The target was a DUF7882 domain-containing protein from Mycobacteroides, possibly just one domain of it. Its binding site spanned helices, strands and loops, mixing hydrophobic side chains with charged ones.

Target sequence: MGQLIYAGSSYDISDLGLVALDALTRRAFSEGKSFTLILRGASEEGDVVARSLWMSPHVPLQFLYEGYETIQIPRAAFAEMYKSVIDTGIHLLGDGPLPYEFTGERPGGDSD

Starting minibinder, 91 residues: GSKSFAAYFALEFILEKLVRVLRKENGMSAREAFREANRQIVKYLPEIDLSEIAYMPYDPKTNVFELYNKDGEKLMTFKIVDGKLRMTINQ

The binder met this site mainly through two helices, and each variant was built on the running best. All structures were computed, and the effect of each change was inferred from predictions of the interface rather than measured.

## Variant 1: R20K, R35M, V42H

In binder helix 2, R35 touched target M1 and formed a salt bridge with target E66, while V42 lay against target D15. R20, in helix 1, had no steady partner. With R20K, R35M and V42H applied, predicted binding was greatly reduced, and the binder could not be placed reliably. Losing the charge pair may have contributed, but no change was isolated.

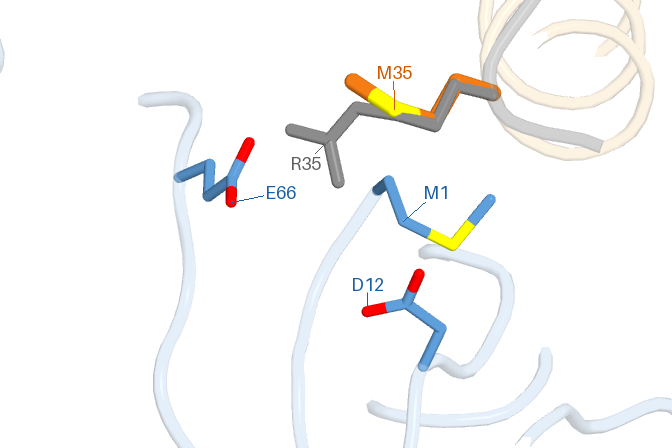
R35M overlaid on the earlier pose, with the old side chain gray, the new one orange, and target M1, D12 and E66 blue. The close-ups each come from a single predicted structure, whose polar contacts are dashed; the text counts only contacts that most of the models share.

## Variant 2: S4H, R20I, K24Y

In helix 1, S4 grazed target E80, while R20 and K24 lacked steady contacts. Introduced into the running best, S4H, R20I and K24Y produced essentially no net change in predicted binding. H4 settled against target E80 and Y24 brushed the target's S43 loop, apparently adding little. The starting design was retained.

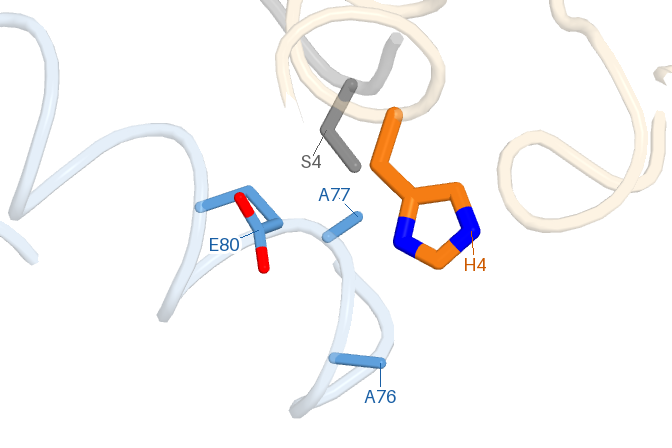
S4H beside target A76, A77 and E80.

## Variant 3: G1A, K24R, F34I

The binder's terminal G1 skimmed target E80, and K24 had no steady partner. F34, in helix 2, nestled among target M1, D12, I13, A42, L93 and G94. G1A, K24R and F34I, compared with the running best, were predicted to reduce affinity sharply. No dependable pose emerged, plausibly because branched isoleucine could not cover the surface that the flat ring had.

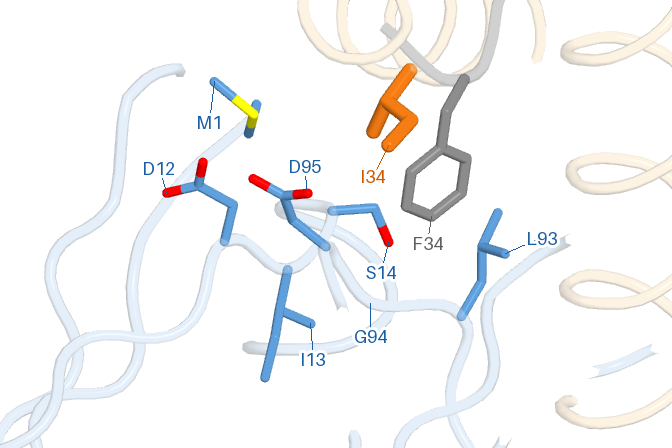
F34I among target M1, D12, I13, L93 and G94.

## Variant 4: F5L, Y8I, M56V

In helix 1, F5 touched target S84 and V85, and Y8 touched target L16, A20, M81 and L92. M56, in a binder loop, made no lasting contact. With F5L, Y8I and M56V swapped in, the design ended up a stronger predicted binder and became the running best.

L5 had no steady partner, and I8 kept target L16, A20 and M81. Binder F9 now reached target M81, and binder E12 reached target L92. Smaller side chains may have let the helix settle better, though no single change could be credited.

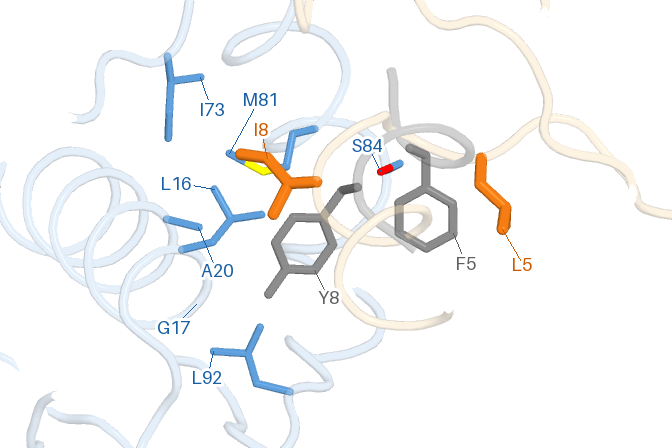
Y8I and F5L near target L16, A20, M81, S84 and L92.

## Variant 5: L45F

L45, in helix 2, rested on target I71. Introducing L45F lowered predicted binding substantially. The ring touched target L16 and I71, but the binder shifted. Despite new contacts elsewhere, binder I8 left target M81, binder E12 left target L92, and binder R35 lost its salt bridge to target E66. The extra bulk probably displaced a better arrangement.

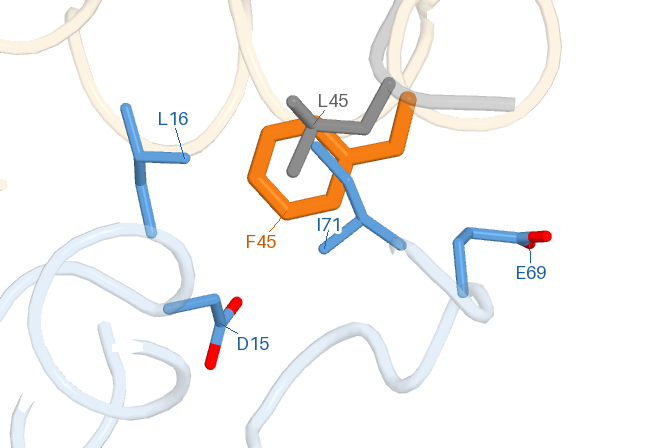
L45F near target L16 and I71, with the old binder overlaid on the new pose.

## Variant 6: F9Y, E12K, L45F

In helix 1, F9 touched target M81 and V85, while E12 touched target L92 and hydrogen-bonded to target S14 and the L93 backbone. Binder L45 met target I71. With F9Y, E12K and L45F applied, modelled binding was greatly reduced, leaving no reliable pose. L45F had already hurt alone, and reversing the charge at position 12 may have compounded it.

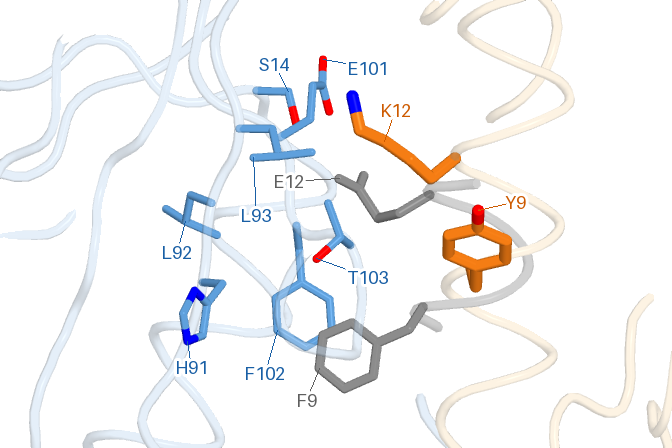
E12K and F9Y near target S14, H91, L92 and L93.

## Variant 7: L11E, F34L, N38E

L11, in helix 1, touched target L16. In helix 2, F34 covered the patch around target I13, while N38 touched target M1 and S14 and hydrogen-bonded to the backbone and side chain of target D15. Introduced into the running best, L11E, F34L and N38E produced a large loss in predicted binding. The pose was uncertain. Possible causes included charge against leucine, a missing ring, and one acid facing another.

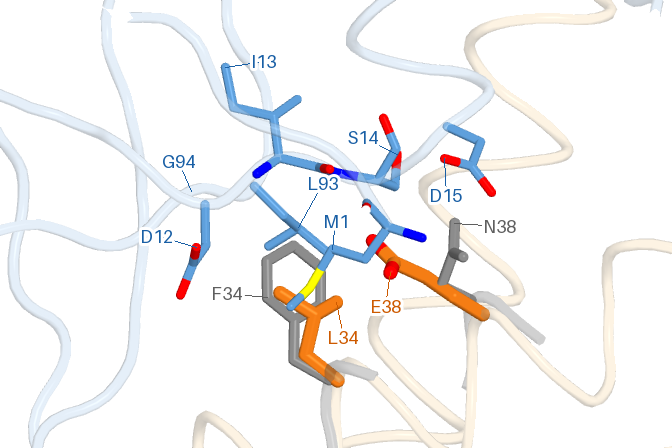
F34L and N38E overlaid on the earlier pose, near target M1, I13, D15 and L93.

## Variant 8: E12D

Binder E12 lay against target L92, hydrogen-bonding to target S14 and the L93 backbone. E12D, compared with the running best, was predicted to enhance affinity and was carried forward.

The aspartate gave up target S14 but kept the other contacts, added packing against target L93 and formed a salt bridge with target R40. Binder L5, F9 and A30 also gained contacts. Shortening the side chain by one carbon while keeping its charge probably allowed a snugger fit.

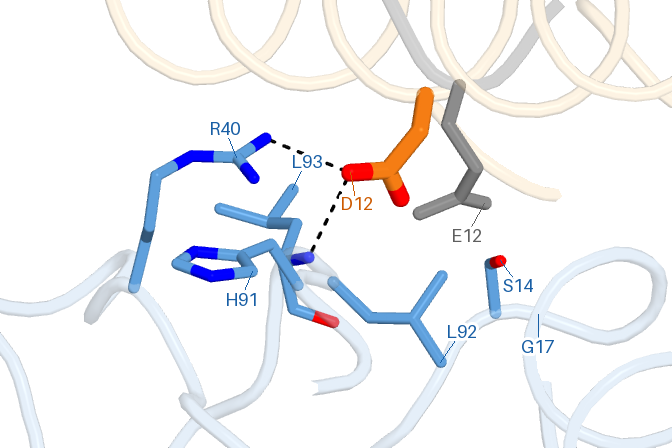
E12D beside target S14, R40, L92 and L93.

## Variant 9: V19A

V19, in helix 1, only brushed target A42 and L93. With V19A swapped in, the design ended up a much weaker predicted binder. Alanine made no steady contact, and binder A30 lost target S43. These small differences did not explain so large a drop, although valine may have supported the binder's own packing.

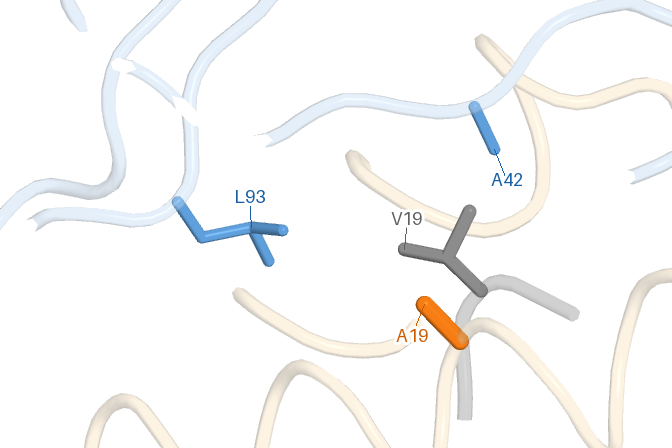
V19A near target A42 and L93.

## Variant 10: R31I

R31, in helix 2, formed a salt bridge with target D12 and touched target L98. Introducing R31I lowered expected binding steeply, and no trustworthy pose remained. Isoleucine offered neither the reach nor the positive charge of arginine, suggesting that this pairing helped anchor the helix.

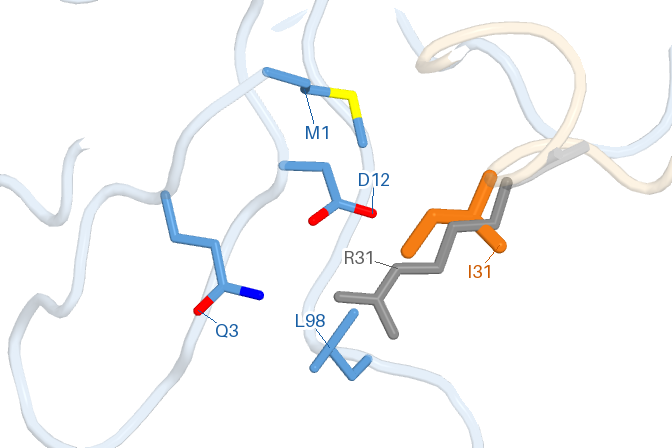
R31I overlaid on the earlier pose, near target D12 and L98.

## Variant 11: D12Q

Binder D12 paired with target R40 and lay against target L92 and L93. With D12Q applied, predicted binding was greatly reduced. Glutamine kept the packing and backbone hydrogen bond at target L93 but lost the other partners. A longer, neutral side chain seemed a poor substitute for the short acid.

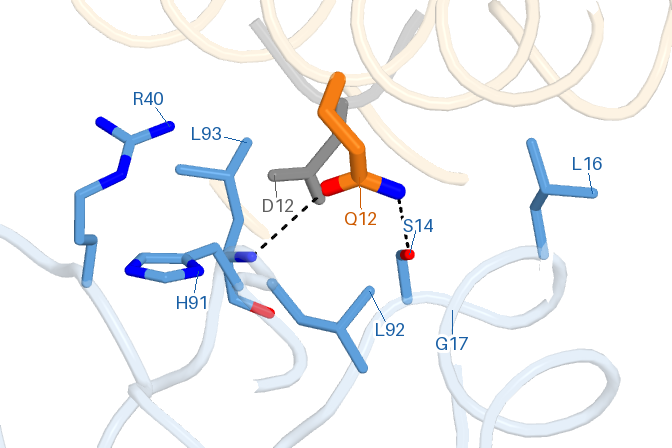
Binder D12Q beside target R40, L92 and L93.

## Variant 12: D12E, F13L

Binder D12 engaged target R40, L92 and L93, while its neighbor F13 grazed target R40. Introduced into the running best, D12E and F13L produced a loss in predicted binding. L13 still grazed target R40, and glutamate returned to target S14 without the salt bridge. Together with variant 8, this suggested that length mattered even with the charge preserved.

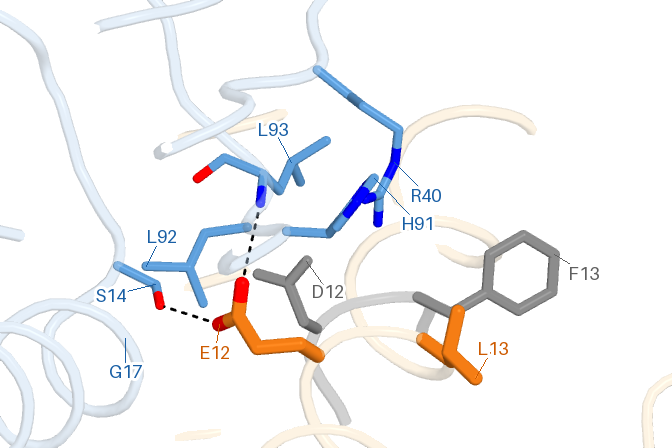
Binder D12E and F13L near target S14, R40, L92 and L93.

## Variant 13: L15Y, N38Q

L15, in helix 1, rested on target L93, and binder N38 hydrogen-bonded to target D15. L15Y and N38Q, compared with the running best, were predicted to reduce affinity severely. The binder's placement was unresolved. Tyrosine may have crowded the interface, or glutamine may have carried its amide past its partners.

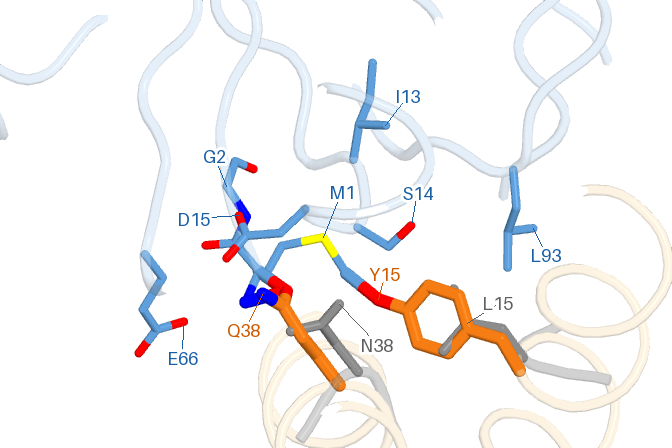
N38Q and L15Y near target M1, S14, D15 and L93.

## Variant 14: G1E, N38I

Binder G1 skimmed target A76, A77 and E80, while binder N38 met target M1, S14 and D15. With G1E and N38I swapped in, the design ended up a far weaker predicted binder, without a credible pose. Isoleucine's inability to form side-chain hydrogen bonds was the likelier cause, though G1E was not tested separately.

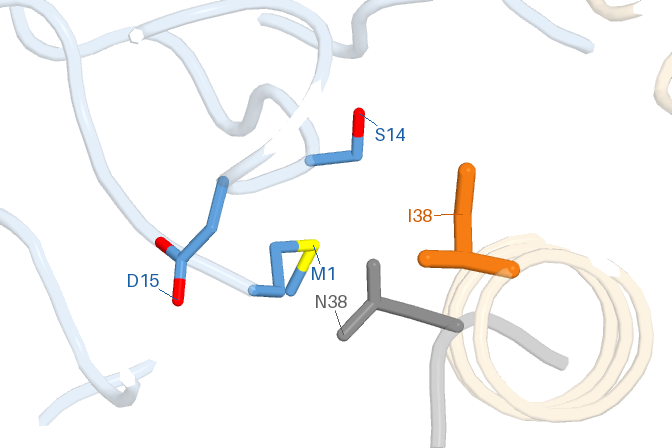
N38I beside target M1, S14 and D15.

## Variant 15: F34K, L50M

Binder F34 occupied the broad patch around target M1, I13 and L93, whereas L50, in a binder loop, had no steady partner. Introducing F34K and L50M lowered computed binding drastically and left the pose in doubt. Lysine probably suited this partly hydrophobic surface poorly, fitting the earlier losses when the ring was removed.

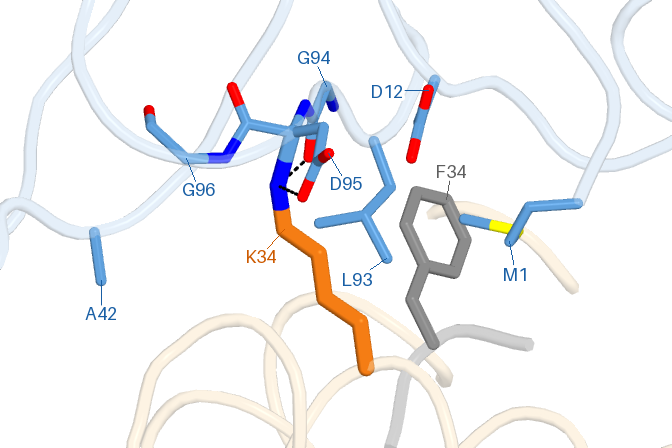
F34K among target M1, D12, A42, L93 and G94.

## Variant 16: N38L

Binder N38 lay against target M1 and S14 while hydrogen-bonding to target D15. With N38L applied alone, predicted binding was greatly reduced, and no reliable pose formed. Leucine roughly matches asparagine in shape but lacks its amide, so the hydrogen bonds were probably what this position needed.

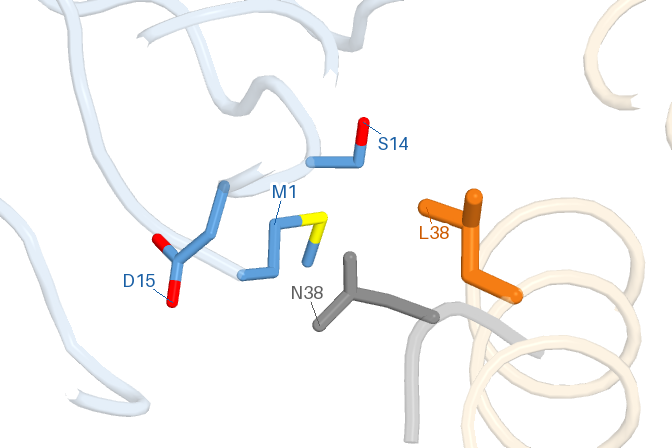
N38L beside target M1, S14 and D15.

## Variant 17: D12Q, R23F

Binder D12 engaged target R40, L92 and L93. Farther along helix 1, R23 brushed the target loop from A42 to E45. Introduced into the running best, D12Q and R23F produced a large loss in predicted binding. The binder shifted, leaving Q12 bonded only to target S14 and F23 grazing target G46. D12Q had been damaging alone and could have accounted for the drop.

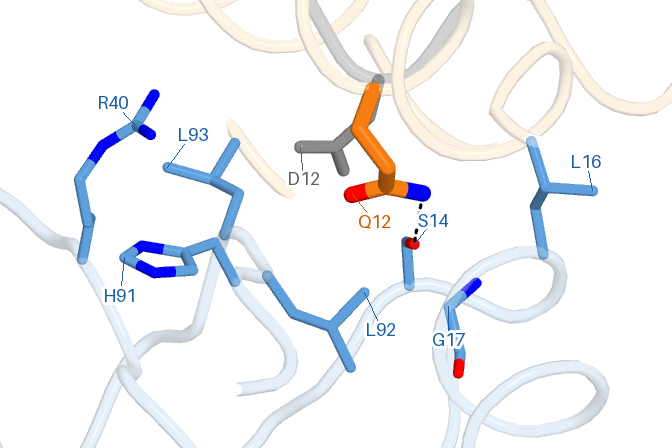
Binder D12Q near target S14, R40, L92 and L93.

## Variant 18: L11H, R23K

Binder L11 touched target L16, and binder R23 skimmed the target's S43 loop. L11H and R23K, compared with the running best, were predicted to enhance affinity, and both were kept.

H11 still met target L16, and K23 brushed target S43. Binder S4, V42 and L50 gained target M81, E69 and L16, respectively. Binder I8 and F9 lost some packing, and binder D12 lost its salt bridge to target R40, so that bridge was apparently dispensable. This mixed exchange did not clearly explain the gain.

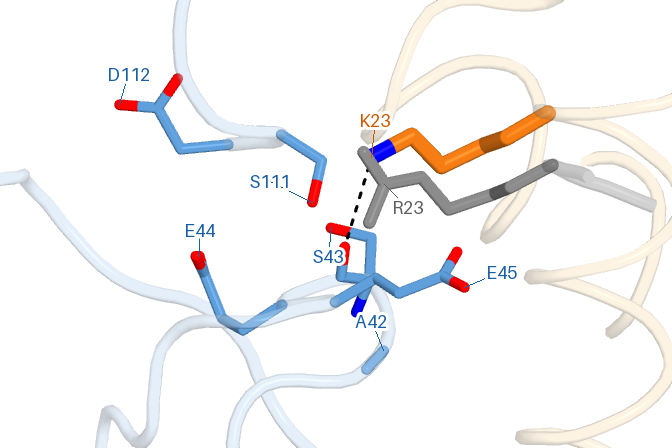
R23K near target A42, S43, E44 and E45.

## The resulting design

Variant 18 was the best overall, with a confidently modelled interface and far better predicted binding than the start. It carried F5L, Y8I, L11H, E12D, R23K and M56V.

Final sequence: GSKSLAAIFAHDFILEKLVRVLKKENGMSAREAFREANRQIVKYLPEIDLSEIAYVPYDPKTNVFELYNKDGEKLMTFKIVDGKLRMTINQ

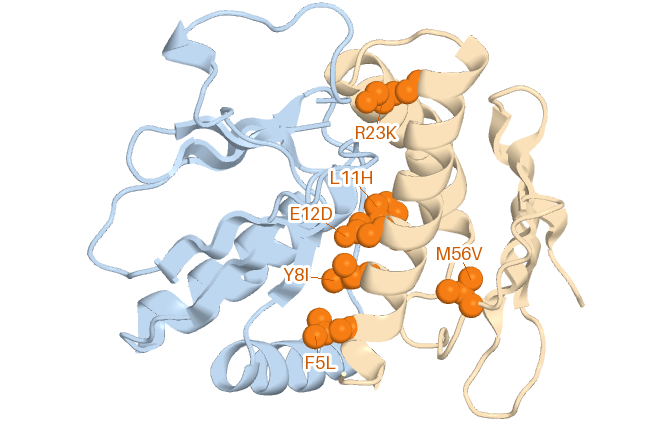
The final complex, with the target pale blue, the binder pale orange, and side chains differing from the start as orange spheres.

On binder helix 2, the predictions favored arginine at 31 to pair with target D12, and asparagine at 38 to hydrogen-bond with target D15. They also favored phenylalanine at 34 over target I13 and L93, and arginine at 35 opposite target E66, although those two were only replaced alongside other changes. At 45, leucine suited target L16 and I71 better than phenylalanine.

On helix 1, they favored a short acid at 12 by the target L93 backbone, and valine over alanine at 19. Binder L15 and E16 also lay against target L93, with E16 pairing with target R40. Aliphatic side chains at 5 and 8 near target M81, histidine at 11 and lysine at 23 were favored only as parts of combinations. The changes to avoid, by these predictions, were removing the charge at 12 or 31, making 38 hydrophobic, enlarging 45, trimming 19 and, probably, giving up the ring at 34.